The binder covered a largely hydrophobic stretch of the target, where a short helix and neighbouring loops presented aliphatic and aromatic side chains bordered by charged ones. The target was a cysteine-rich VLP domain-containing protein from Oscillospiraceae.

Target sequence: MLIEFKAGQFRKVSRLVRRECCNCMDGNCLLLDDGETHTCVQLISKYHIFCNHFKDAVLPLDKELYRVLICDNDYKRCQSCGLRFYSKARNKRYCDKCAERIKRQKAAERKRRQRERERQKQLLYINN

Starting design, a 64-residue minibinder: SRQMMRERIKSIIRGLIMPYKEAGLLKKARAVMRMVVDVLYEEAGGLLSKEEIEQIFDDILAQN

In silico complex, binder last:
Amino acid sequence: MLIEFKAGQFRKVSRLVRRECCNCMDGNCLLLDDGETHTCVQLISKYHIFCNHFKDAVLPLDKELYRVLICDNDYKRCQSCGLRFYSKARNKRYCDKCAERIKRQKAAERKRRQRERERQKQLLYINN
Amino acid sequence: SRQMMRERIKSIIRGLIMPYKEAGLLKKARAVMRMVVDVLYEEAGGLLSKEEIEQIFDDILAQN
């Protein structure tokens, strides 16, 4: 499963890689070395864990970050923000915060479309 | 659905690769692709093949 995180967590991931990853040399990844240097993917990926070595060997060294990103795997992942959340609802796709934001956005869109339709009705009424 | 997963994978790849494209680092982007393709294949859950994911990488790299 692809692990997602917020941009705020990116700084913590980046710091952890530079501090603890035995394959990180001056920001370059020894696992990617093909005769040229290549930047560690976790220093570029703002929203996802792509490196299995980081996930399996490095991330556990930061127990709080590991808990937040990995141990909450009994929770669902929000398809909007990527944060894990707990829900008994099998079909719930969004955390409560994102679900409320999306609900408000859809309601506002419905009201905007309703006002546009009402404005057009009034225009037709006045001109006829 | 397969089309929804395809668009999800496109979005993920585009977000990862864009800094490389902007810097003109095509070879380095391809090295990263080799690391990430298996992870993206697992995320696709059987809806996309590795070859389809690799083609998405290539298409995004070729875009202006």

Two binder helices formed the interface, with I12, L16, V36 and V39 gathered around target F50. All structures and outcomes here were computed, not measured, and real binding may differ.

## Design 1: R6K and E43A

This variant's predicted affinity for the target increased. Binder position 6, in the first helix, made no lasting contact either way. In the second helix, E43 had touched target L2 and paired with target R77, whereas A43 formed a backbone hydrogen bond with target R84. Binder M4 and M5 settled against target residues 81 to 83, and binder R8 left the like charge of target R77. That shift may explain the gain, though neither replacement was tested alone. Both were carried forward.

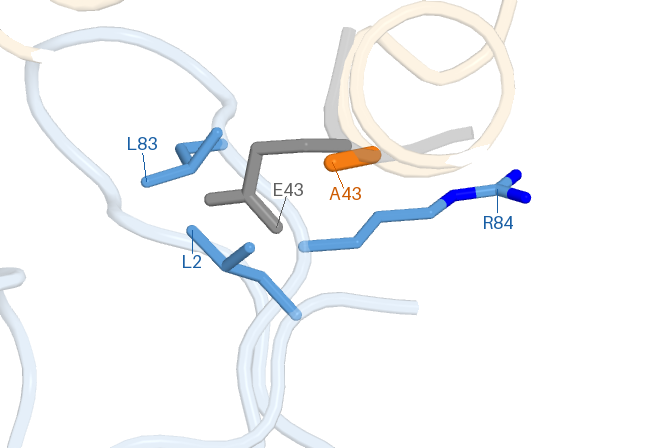
E43A near target L2, L83 and R84, with the old binder overlaid on the new pose (old side chain gray, new orange, target residues blue). Only one of the repeated predictions is pictured each time, with dashes for its possible hydrogen bonds; a bond that most other predictions lack is treated as absent in the text.

## Design 2: L40I

The model suggested that L40I greatly hindered recognition of the target. Both side chains, in the binder's second helix, lay against target F50, but binder A43 lost its hydrogen bond to target R84. Isoleucine branches close to the backbone and perhaps fitted less well here.

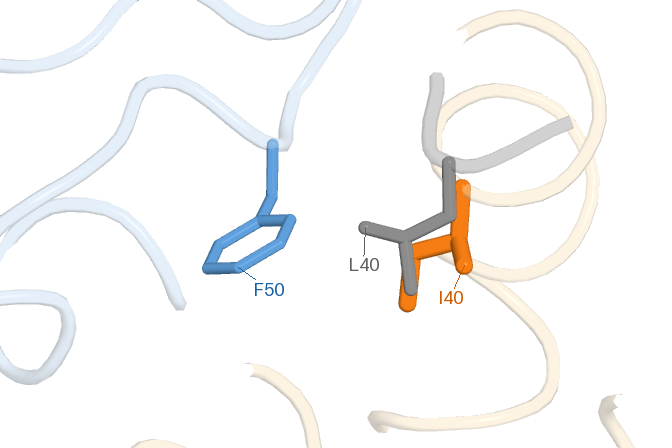
L40I beside target F50.

## Design 3: V36N

With V36N included, the binder was expected to fall far short of the running best. Valine had rested on target F50 from the second helix, and with asparagine no reliable pose emerged. A polar amide was probably costly to bury against that ring.

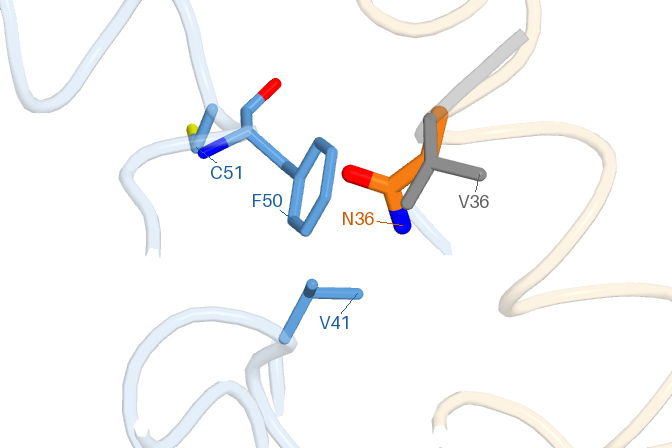
V36N overlaid on the earlier pose, with target V41, F50 and C51.

## Design 4: R8H

In the R8H variant, modelled binding was about as strong as in the running best. Arginine had reached from the first helix to target C81, L83, C95 and K97. The shorter histidine kept only the last two, apparently at little cost, and was not adopted.

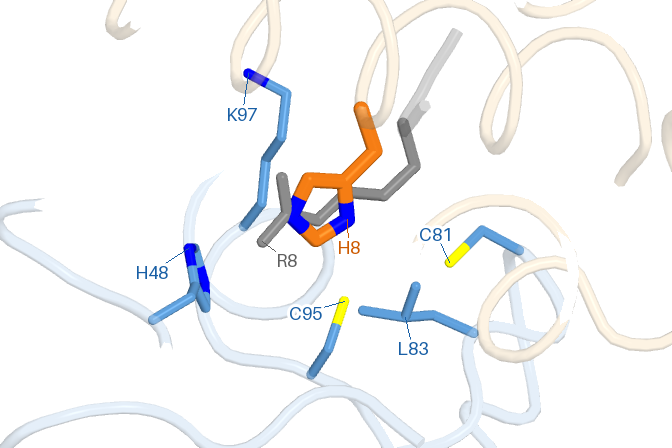
R8H among target H48, C81, L83, C95 and K97.

## Design 5: L40F

The L40F form was predicted to grip the target far less tightly. Phenylalanine still met target F50, but binder L16 left target S45, and binder K27 and R34 lost polar links, despite new contacts elsewhere. With both isoleucine and phenylalanine faring badly, the site seemed to need leucine's shape as well as its hydrophobicity.

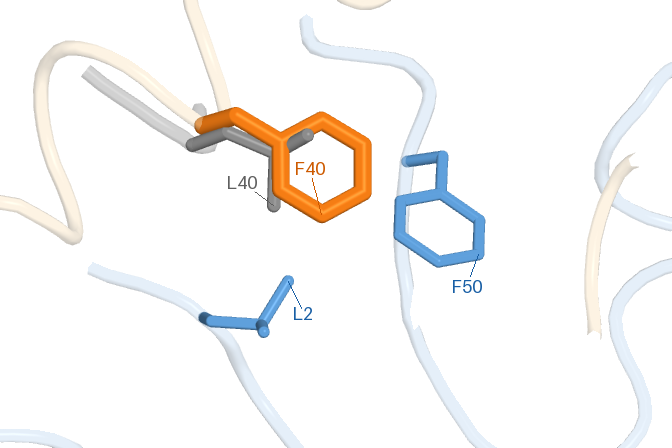
L40F beside target L2 and F50.

## Design 6: P19D

With P19D, the binder was computed to bind more readily. Proline, late in the first helix, had made no lasting contact. Aspartate lay against target I44 and K46 and hydrogen-bonded to the K46 backbone, which proline's side chain cannot do. Binder S11 also gained a hydrogen bond to target K97, while binder K27 lost its contacts. The new polar anchor plausibly accounted for the gain, and this design became the running best.

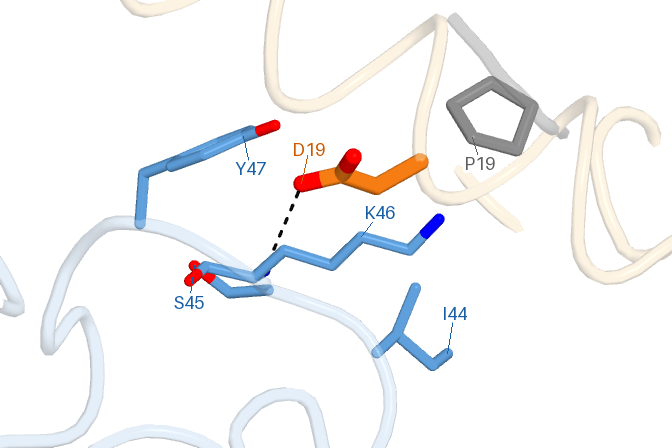
P19D near target I44, S45, K46 and Y47, with the old binder overlaid on the new pose.

## Design 7: Y20F and M35L

This variant's predicted affinity was essentially maintained. Binder F20 kept tyrosine's contact with target I44 and added V41. In the second helix, M35 had spanned target L32, F50 and C51, while leucine reached only L32. The effects may have been small or offsetting, and neither replacement was kept.

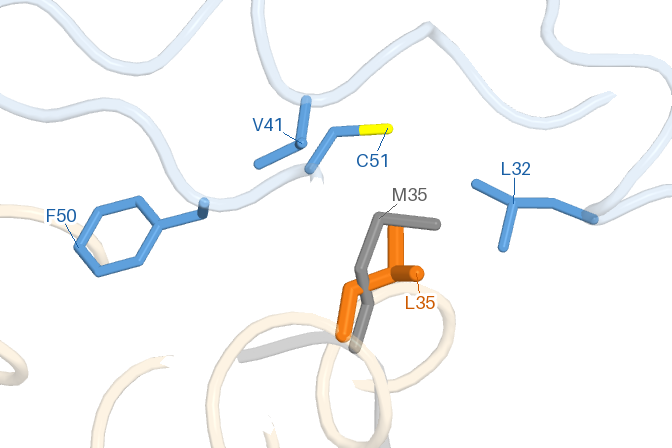
M35L with target L32, V41, F50 and C51.

## Design 8: D19N

The model suggested that D19N hardly affected recognition. Asparagine preserved the contacts with target I44 and K46, including the backbone hydrogen bond, and added Y47. Hydrogen bonding therefore seemed to matter more here than negative charge. The running best retained D19.

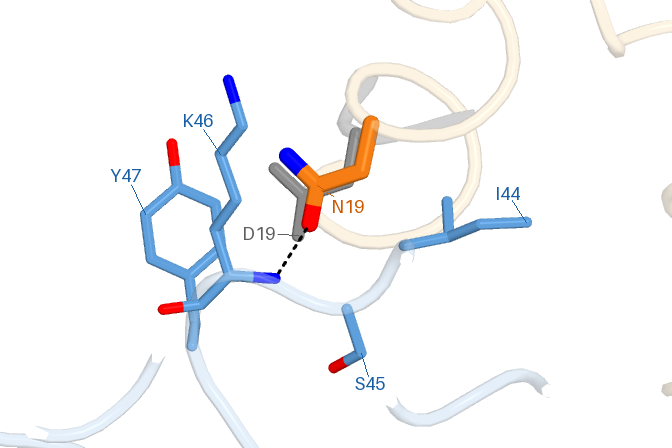
D19N beside target I44, S45, K46 and Y47.

## Design 9: L16Y and V36I

With these replacements, the binder was expected to underperform the running best. Both still touched target F50, but Y16 lacked leucine's contact with target S45. Binder L25, A31 and V32 also lost their partners, although Y20 and M35 gained target V41. Two larger side chains may have crowded the central patch, but their effects could not be separated.

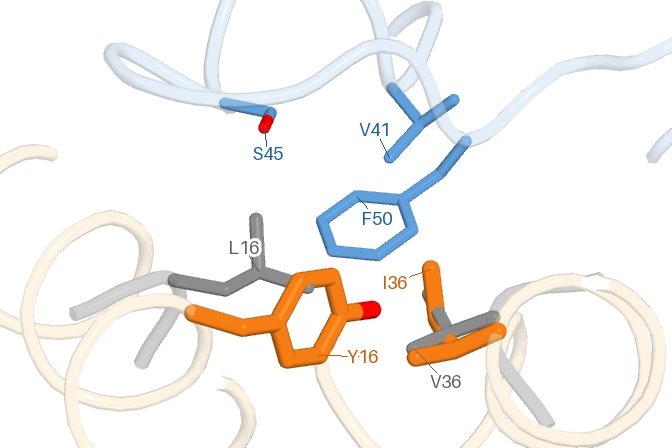
L16Y and V36I around target V41, S45 and F50.

## Design 10: Y20F

In the Y20F variant, computed binding roughly equalled that of the running best. The ring again touched target V41 as well as I44, while binder S11 lost its hydrogen bond to target K97. Tyrosine's hydroxyl appeared dispensable, but removing it offered no advantage.

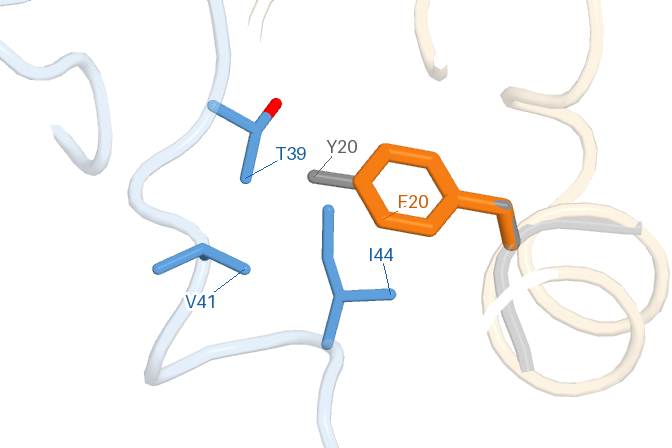
Y20F near target T39, V41 and I44.

## Design 11: M4Q

The M4Q form was predicted to hold the target about as tightly. Methionine, near the start of the first helix, had lain against target C81 and R101. Glutamine kept R101 and traded C81 for a hydrogen bond to target S80, apparently an even exchange. The running best stood.

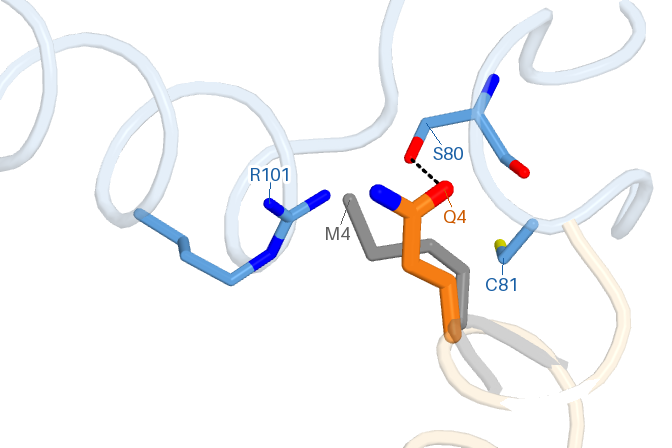
M4Q with target S80, C81 and R101.

## Design 12: R8H and M33K

Given this pair, the modelled binder bound much as before. In the running best, binder R8 formed a salt bridge with target E4. Histidine gave that up, kept target C81 and L83, and added C95, so the bridge seemed inessential. Binder position 33, in the second helix, made no lasting contact with either side chain. Neither replacement was retained.

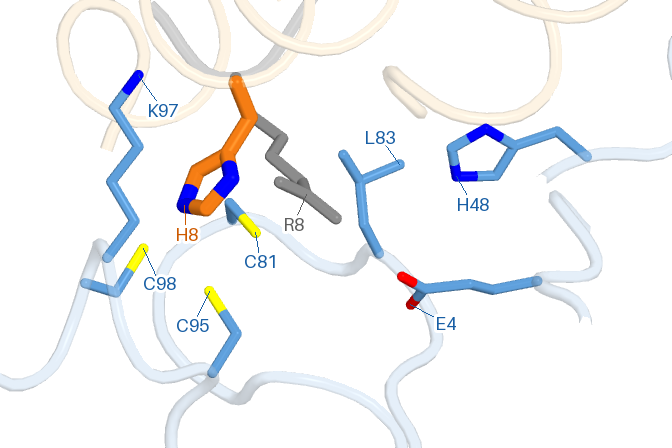
R8H among target E4, H48, C81, L83, C95, K97 and C98.

## Design 13: M35L and E42I

Predicted affinity was again about unchanged. Binder L35 kept target L32 but lost F50 and C51. Further along that helix, E42 had grazed target N52, and isoleucine only brushed target M1. Several contacts at the binder's N-terminus disappeared, and binder K28 gained a hydrogen bond to target H38. The pair was set aside.

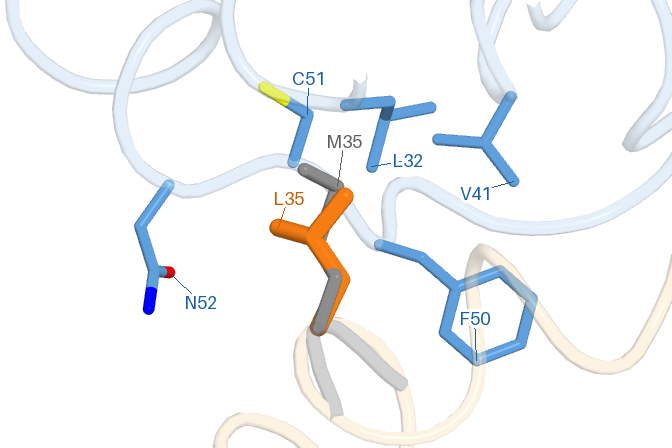
M35L with target L32, V41, F50, C51 and N52.

## Design 14: E42A

The model suggested that E42A left recognition much the same. Alanine lost glutamate's glancing contact with target N52, which had presumably contributed little. The running best kept E42.

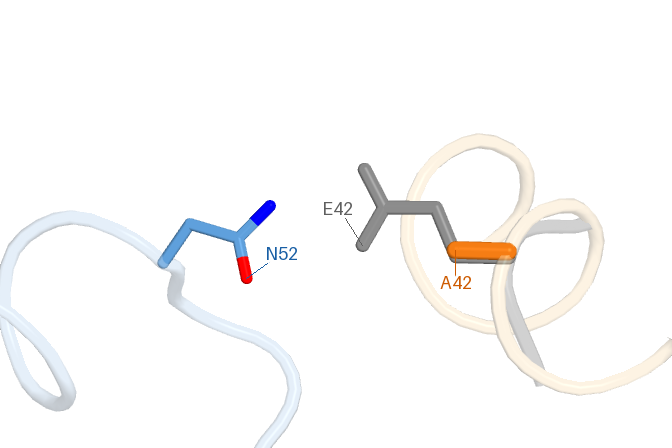
E42A near target N52.

## Design 15: L16K and L25I

Carrying these replacements, the binder was expected to trail the running best. Binder K16 still touched target F50 and formed hydrogen bonds to target S45 and the I44 backbone. In the second helix, I25 only skimmed target T39 and I44, where leucine had sat firmly. Binder D19 also left target I44, and binder L40 left F50. The new hydrogen bonds may not have repaid looser packing and a charge beside the hydrophobic patch, though either replacement could have been responsible.

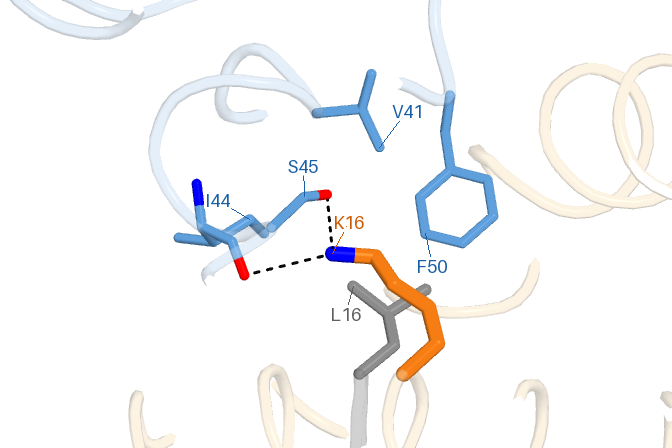
L16K with target V41, I44, S45 and F50.

## Design 16: M4E and A43Y

In this variant, predicted binding was about as strong as in the running best. Binder E4 lost methionine's contacts with target C81 and R101, and binder S1 and M5 also disengaged. Binder Y43 rested on target L2, which alanine had only grazed. One effect may have balanced the other, and neither replacement was kept.

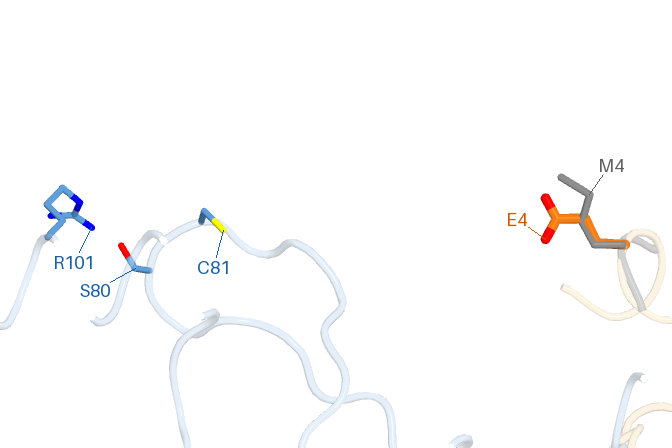
M4E near target S80, C81 and R101.

## What the target favored

The best overall was design 6, carrying R6K, E43A and P19D. It was predicted to bind far better than the start, with a confidently modelled interface.

Final sequence: SRQMMKERIKSIIRGLIMDYKEAGLLKKARAVMRMVVDVLYEAAGGLLSKEEIEQIFDDILAQN

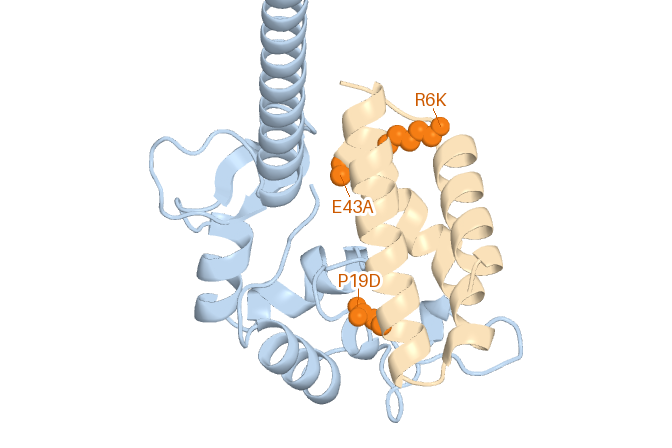
The final complex, with the target pale blue, the binder pale orange and side chains differing from the start as orange spheres.

The predictions favored a closely fitted aliphatic cluster around target F50, built from binder I12, L16, M35, V36, V39 and L40. Beside it, they favored a small hydrogen-bonding side chain at binder position 19, aspartate or asparagine, facing the backbone of target K46, and accepted either tyrosine or phenylalanine at 20 against target I44. Binder positions 4, 8 and 42 tolerated substitution, as did 35 with leucine. Alanine at 43 was favored over glutamate, though only tested alongside R6K.

The clearest things to avoid were polar asparagine at binder position 36 and isoleucine or phenylalanine at 40. Leucine also looked safest at 16 and 25, and valine over isoleucine at 36, although that evidence came from paired replacements.